# Redesigning a minibinder against excinuclease ABC subunit C

The target, *Microbacterium* excinuclease ABC subunit C (possibly a single domain): MPFTYILRCADGTFYAGSTRDLGRRIEQHEAGMGSAYTRRRLPVELAWSGEFERIDDAFAWEKRIQGWSHAKREAFILGGIDAVRGWSVRTRHSP

The starting binder, 65 residues long: SEKEEAEERFFEAGDELKDAAERLEETGGSPEAQREFQKAMQNLQQAMKEAGLPGMFMAFMAALQ

Predicted complex (target, then binder):
Amino acid sequence: MPFTYILRCADGTFYAGSTRDLGRRIEQHEAGMGSAYTRRRLPVELAWSGEFERIDDAFAWEKRIQGWSHAKREAFILGGIDAVRGWSVRTRHSP
Amino acid sequence: SEKEEAEERFFEAGDELKDAAERLEETGGSPEAQREFQKAMQNLQQAMKEAGLPGMFMAFMAALQ
Repeated sequence: MPFTYILRCADGTFYAGSTRDLGRRIEQHEAGMGSAYTRRRLPVELAWSGEFERIDDAFAWEKRIQGWSHAKREAFILGGIDAVRGWSVRTRHSP
Repeated sequence: SEKEEAEERFFEAGDELKDAAERLEETGGSPEAQREFQKAMQNLQQAMKEAGLPGMFMAFMAALQ
């Protein structure tokens, strides 16, 4: 099963990726063998993951997450999809 | 399996393209960064073909813009 995942990097930024073997991929990133982005920002930790049936669905989710602001990614990590449903409406209408 | 390995190579090629895109932005499009980005795009296209996903290339490129 393909996974989409988000790592929290040492500088507070997030990295989104996809893989068929989440455990191995996270170990690669932690060892500095994952990508240039995460290698320069170690240590990293897994902040979120989602499992999909199709590789193209996992990839589409990865690209969706990449288009989000830092605040939206943080809300998603803390509260899942429900936290970001209607995000622009809720964040514009501060009670 | 060979299919699963090809799909993982697709994911890895995507990560490398993201790295190259970041380098383009950081360097203001230096010739070296442009060459690296083109190579990463070619690798991603090949990995998509090997993974059976050739229709995703244009969608991926649109998402990068």

The target belongs to a bacterial DNA repair system. The site in question includes a strand from Tyr15 to Thr19, a helical face bearing Ile55, Asp56, Phe59, Glu62 and Lys63, and a nearby stretch rich in arginines.

All structures and binding outcomes here are computed, and none is measured. Each design is compared with the best so far, called the template. The first template is the three-helix starting binder, which the model cannot place on the target with confidence.

## Phenylalanine 11 to valine

Q: Binder Phe11, in the first helix, has no reliable contacts to inspect. What happens if it shrinks to valine?

A: By the model, the design is less likely to bind, and its placement remains uncertain. Valine offers less nonpolar surface and suits helices poorly, which may matter. Phe11 stays.

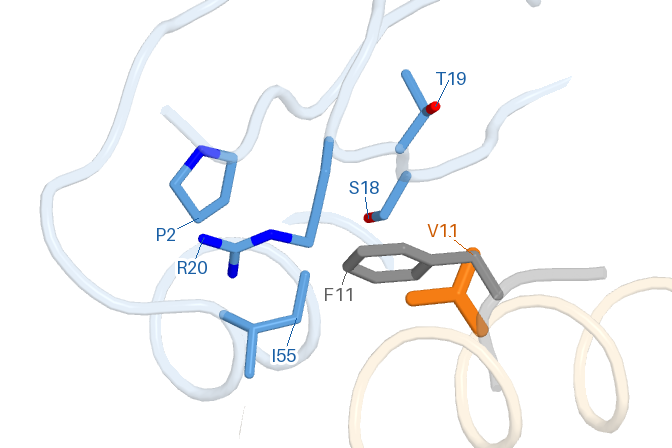
Phenylalanine 11 to valine near target Pro2, Arg20 and Ile55, with the old side chain gray, the new one orange and target residues blue. In every panel, a dashed line is a polar contact in that particular model; some don't hold up in repeat predictions, and the text doesn't count them.

## Phenylalanine 11 to glutamate, aspartate 19 to glutamate

Q: Neither of these first-helix residues has known partners yet. What if both become glutamate?

A: The pair is predicted to make binding less likely. No reliable pose emerges, and neither change can be blamed alone. Both are dropped.

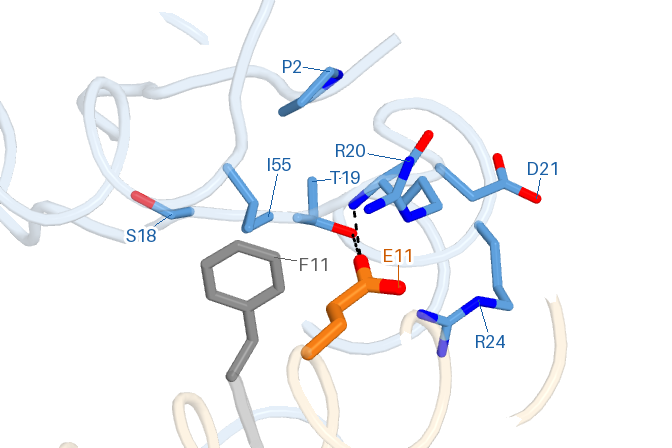
Phenylalanine 11 to glutamate, with target Arg20, Arg24 and Ile55.

## Glycine 14 to aspartate

Q: Binder Gly14, also in the first helix, has no side chain and no established contacts. How does aspartate fare?

A: This design is more likely to bind, by the model, and becomes the template. It has a credible pose, with Asp14 resting on target Phe59 and forming a salt bridge to Lys63. That bridge, and perhaps a steadier helix without glycine, seem to outweigh the like charge of nearby target Glu62.

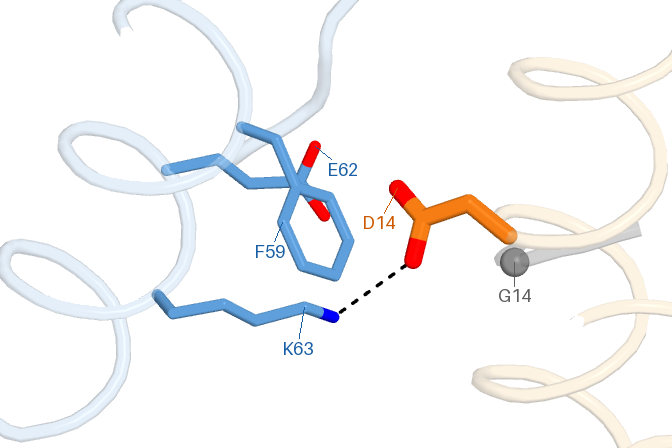
Glycine 14 to aspartate, with target Phe59, Glu62 and Lys63.

## Aspartate 15 to tryptophan

Q: Binder Asp15 forms a salt bridge with target Arg25. What does tryptophan do in its place?

A: The model rates the design less likely to bind and no longer settles on a pose. A neutral ring cannot reproduce the charge pair, a plausible cause. Asp15 stays.

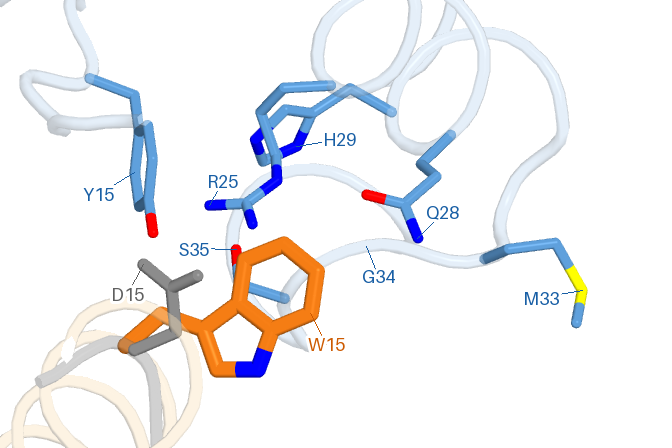
Aspartate 15 to tryptophan, with target Tyr15, Arg25 and His29.

## Aspartate 15 to tyrosine

Q: What if the same partner of target Arg25 becomes tyrosine, a ring with a hydroxyl group?

A: Binding is far less likely, by the model, and the placement is again unreliable. Both aromatic results suggest that this spot favors a small acid, so aspartate is kept.

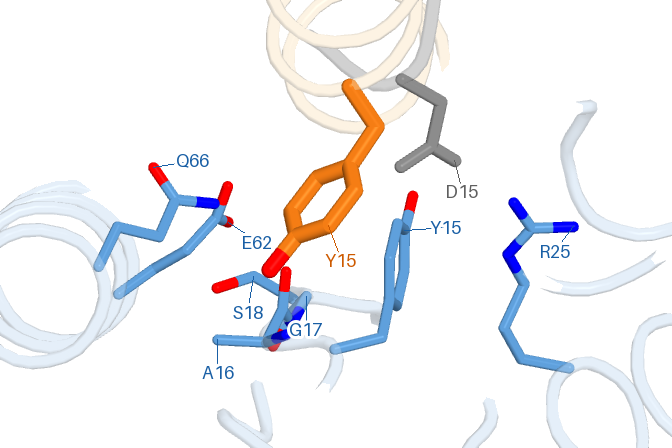
Aspartate 15 to tyrosine, laid onto the template's pose, with target Tyr15, Arg25 and Glu62.

## Alanine 51 to leucine, phenylalanine 60 to lysine

Q: Binder Ala51, in the second helix, grazes target Ile55. Binder Phe60, in the third, lies against target Phe59 and Lys63. What follows from changing both?

A: The design is computed as less likely to bind, has no dependable pose and is set aside. The new lysine might repel target Lys63, or the leucine might crowd its neighbors; their effects cannot be separated.

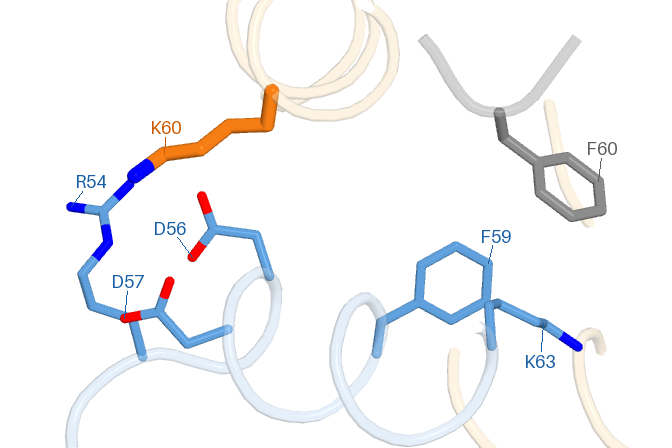
Phenylalanine 60 to lysine, laid onto the template's pose, with target Asp56, Phe59 and Lys63.

## Phenylalanine 10 to methionine

Q: From the first helix, binder Phe10 presses against target Ile55 and Phe59. How does methionine compare?

A: The model finds binding about equally likely. Met10 reaches the same partners, although binder Leu53 loses touch with Ile55. A flexible nonpolar chain apparently serves much as the ring does. The template keeps Phe10.

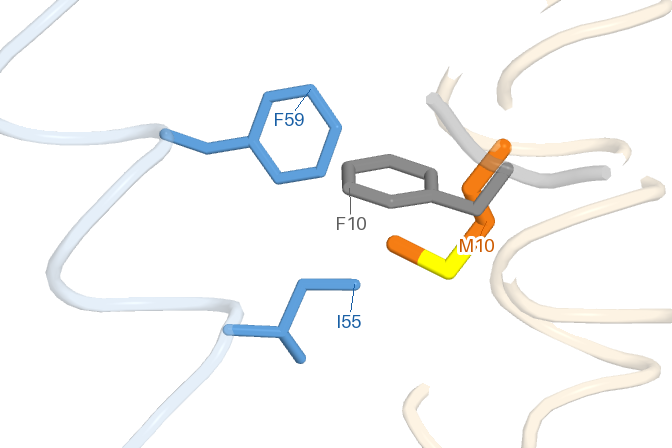
Phenylalanine 10 to methionine, with target Ile55 and Phe59.

## Methionine 56 to leucine

Q: Binder Met56, in the third helix, sits against target Asp56 and Phe59. What does leucine do here?

A: It makes the design far more likely to bind, by the model, and joins the template. Leu56 keeps the same partners, while binder Phe11 gains contact with target Pro2. The less flexible leucine may seat the helices better, but the contacts hardly explain so large a gain.

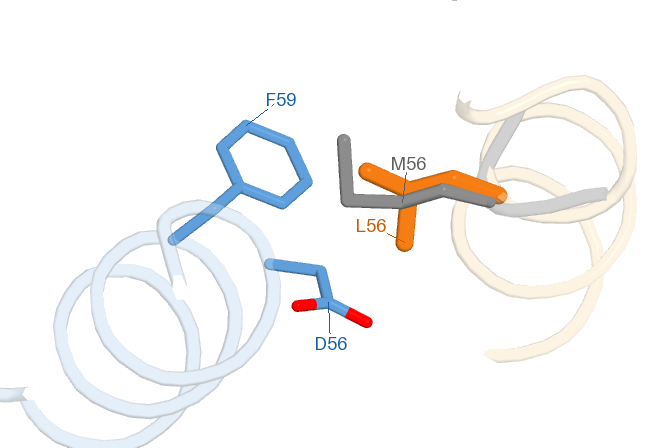
Methionine 56 to leucine, with target Asp56 and Phe59.

## Glutamate 7 to glutamine, alanine 63 to methionine

Q: Binder Glu7 forms a salt bridge with target Arg20 and touches Ile55. Binder Ala63, near the end of the third helix, has no lasting contact. What if both change?

A: Binding becomes more likely in the prediction, and both changes carry forward. Gln7 hydrogen-bonds to Arg20 and still touches Ile55, while binder Glu8 picks up a salt bridge to Arg20. Met63 reaches target Lys63. Either the rearranged polar contacts or the added packing could be responsible.

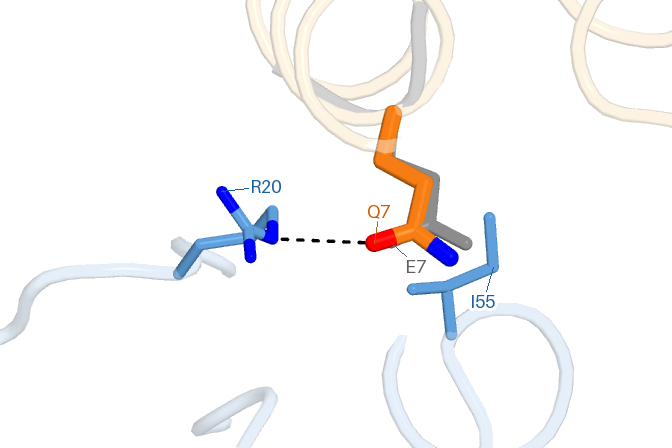
Glutamate 7 to glutamine, with target Arg20 and Ile55.

## Phenylalanine 60 to valine

Q: Binder Phe60 spans target Phe59 and Lys63. What happens with valine as the only change?

A: The model judges this design far less likely to bind. Val60 touches Phe59 but no longer Lys63, suggesting that a nonpolar side chain here also needs reach. Phe60 remains.

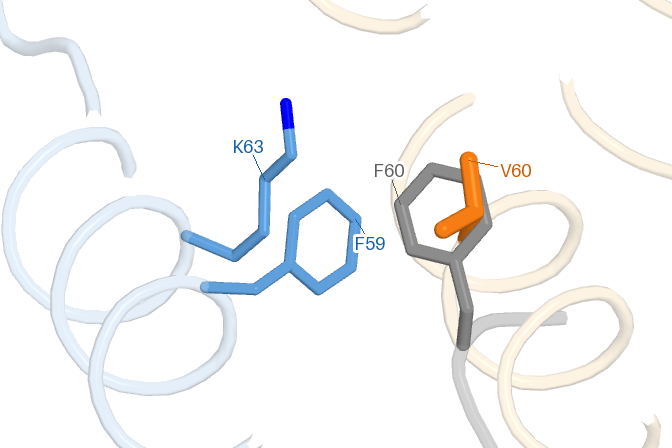
Phenylalanine 60 to valine, with target Phe59 and Lys63.

## Glutamate 16 to arginine

Q: Binder Glu16, in the first helix, makes no consistent contact with the target. Does reversing its charge matter?

A: The predicted chance of binding barely moves. Arg16 comes near the like charge of target Arg25, but may be exposed enough for solvent to soften the repulsion. The template is unchanged.

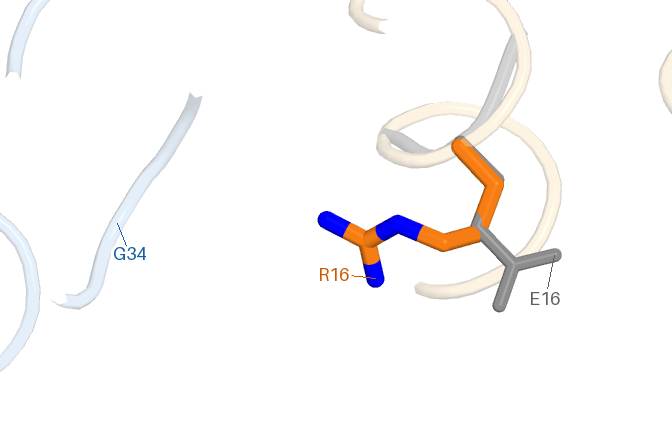
Glutamate 16 to arginine, with target Gly34.

## Glutamine 7 to phenylalanine

Q: Binder Gln7 hydrogen-bonds to target Arg20 and leans on Ile55. What comes of putting phenylalanine there?

A: By the model, the design is less likely to bind. Phe7 keeps Ile55 but loses the hydrogen bond. Binder Glu4 and Glu8 also lose their salt bridges to Arg20, though Glu4 gains a backbone hydrogen bond with it. The ring probably disturbs this polar cluster, and Gln7 stays.

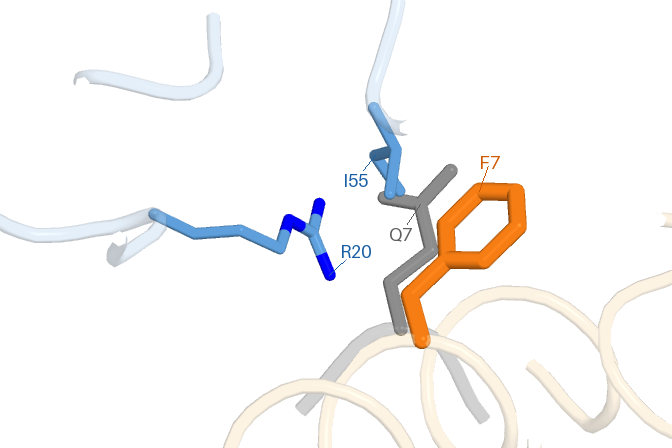
Glutamine 7 to phenylalanine, with target Arg20 and Ile55.

## Aspartate 19 to histidine

Q: Binder Asp19 touches target Ser35 and hydrogen-bonds to the backbone of Ala36. How does histidine fare?

A: Binding is modelled as far less likely, so the change is dropped. His19 still touches Ser35, but the Ala36 bond disappears. So do binder Glu8's salt bridge to target Arg20 and binder Lys18's hydrogen bond to the target Ala16 backbone. Losing a compact hydrogen-bond acceptor may shift the whole first helix.

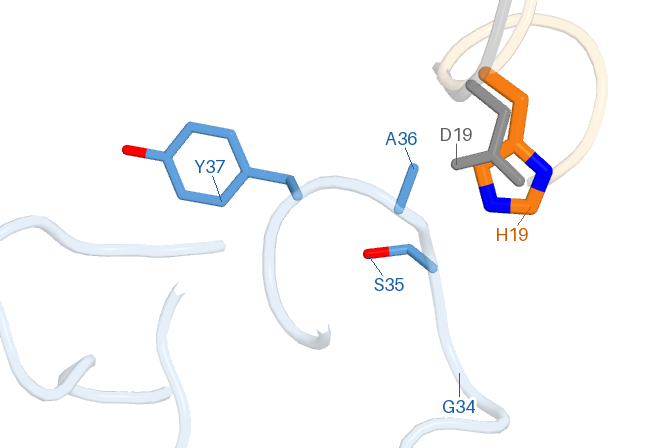
Aspartate 19 to histidine, with target Ser35, Ala36 and Tyr37.

## Leucine 56 to alanine

Q: Binder Leu56 nestles against target Asp56 and Phe59. What if it is trimmed to alanine?

A: The model finds the design less likely to bind. Ala56 still touches Phe59. It and binder Gly55 make backbone hydrogen bonds with target Asp56, and binder Ala59 meets target Ala60. However, binder Glu4 loses target Arg20, and binder Phe60 loses target Lys63. The third helix may slip closer at the expense of other contacts. Leu56 is retained.

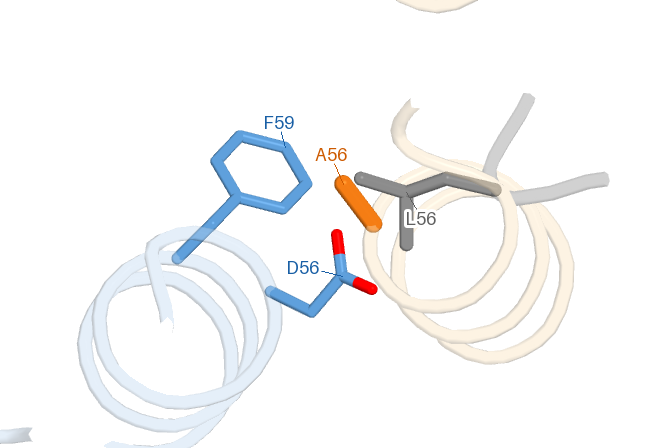
Leucine 56 to alanine, with target Asp56 and Phe59.

## Phenylalanine 11 to tryptophan, glutamate 26 to tyrosine

Q: Binder Phe11 now sits among target Pro2, Ser18, Thr19, Arg20 and Ile55. Further along the helix, Glu26 forms a salt bridge with target Arg40. What happens when both change?

A: The design is far less likely to bind, by the model, and its pose becomes uncertain. Tryptophan may overfill the pocket, and tyrosine lacks the charge for the bridge, so either could contribute. Neither is kept.

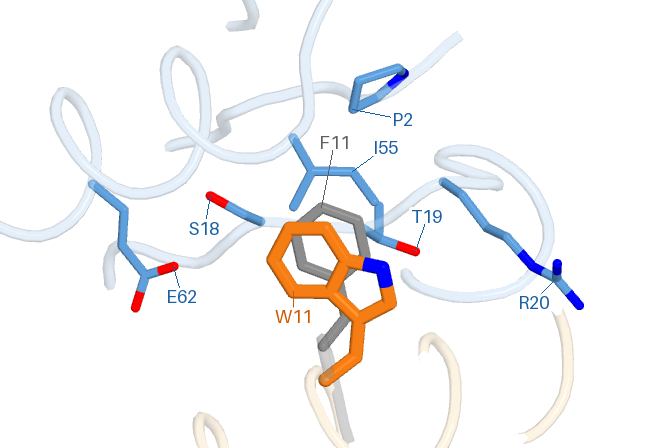
Phenylalanine 11 to tryptophan, with target Pro2, Ser18, Thr19, Arg20 and Ile55.

## Arginine 23 to lysine, methionine 61 to leucine

Q: Neither binder Arg23, in the first helix, nor Met61, in the third, touches the target consistently. What do these changes do?

A: The design is about as likely to bind as the template, by the model. Both new residues also stay clear of the target and preserve the old chemistry, which probably explains the tie. The template stands.

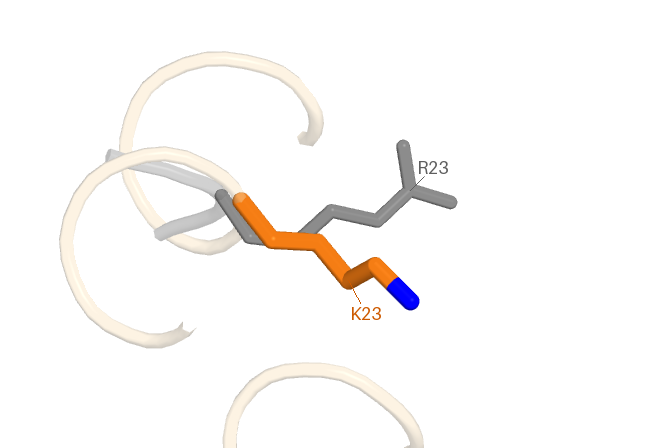
Arginine 23 to lysine, with no target residue close enough to draw.

## Aspartate 19 to phenylalanine

Q: Binder Asp19 meets target Ser35 and the Ala36 backbone. What does phenylalanine do there?

A: It leaves the design far less likely to bind in the model, with no trustworthy pose. This ring cannot accept the backbone hydrogen bond and, like histidine, may be too bulky. Asp19 stays.

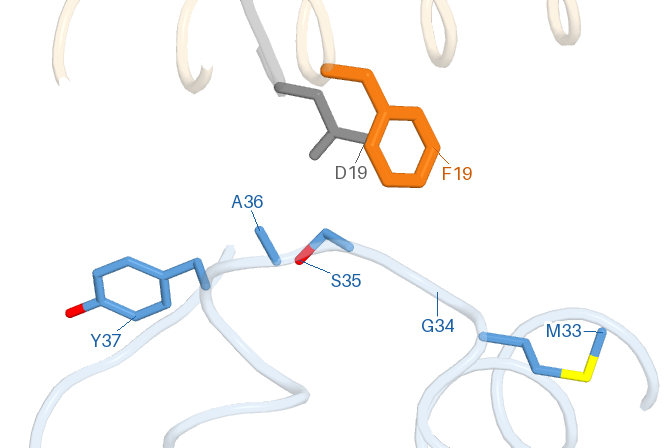
Aspartate 19 to phenylalanine, with target Ser35, Ala36 and Tyr37.

## Methionine 48 to threonine

Q: Binder Met48 reaches from the second helix to target Phe59. How does threonine compare?

A: By the model, binding is far less likely. Thr48 makes no lasting target contact, probably because it is too short to reach the ring. Met48 is kept.

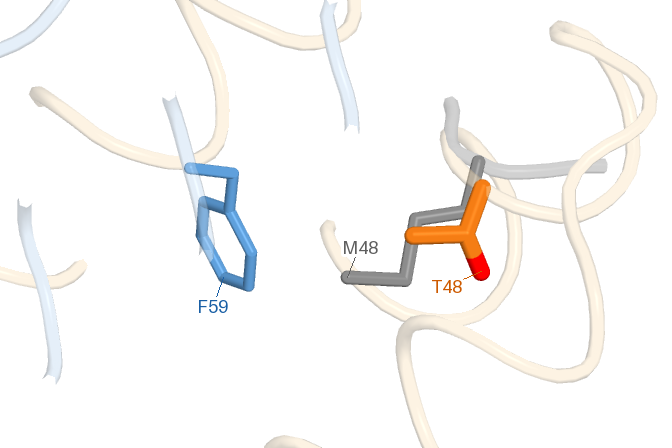
Methionine 48 to threonine, with target Phe59.

## The final design

The best design carries glutamate 7 to glutamine, glycine 14 to aspartate, methionine 56 to leucine and alanine 63 to methionine. The model places it confidently and rates it far more likely to bind than the start.

Its sequence: SEKEEAQERFFEADDELKDAAERLEETGGSPEAQREFQKAMQNLQQAMKEAGLPGLFMAFMAMLQ

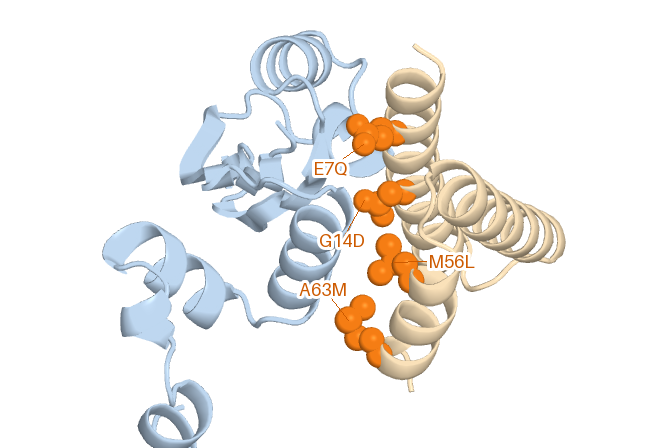
The final complex, with the target pale blue, the binder pale orange and the changed side chains as orange spheres.

## What this target wants

The predictions favor a nonpolar core around target Ile55 and Phe59, supplied by binder Phe10, Met48, Leu53, Leu56 and Phe60, with Phe11 in the pocket beside target Pro2. Methionine is tolerated at 10, while leucine outperforms both methionine and alanine at 56.

Around that core, they favor polar partners for the target's charges. Binder Glu4, Gln7 and Glu8 engage target Arg20, with Glu8 also reaching Arg24. Binder Asp14 pairs with Lys63, Asp15 with Arg25, Lys18 with Glu62, and Glu22 and Glu26 with Arg40. Binder Asp19 anchors to the target backbone at Ala36. Several of these positions are never varied alone, so their roles rest on the modelled pose.

The predictions argue against aromatic rings at binder positions 7, 15 and 19, and against short side chains at 48, 56 and 60. Positions 16, 23 and 61 look more forgiving, at least for the changes tried.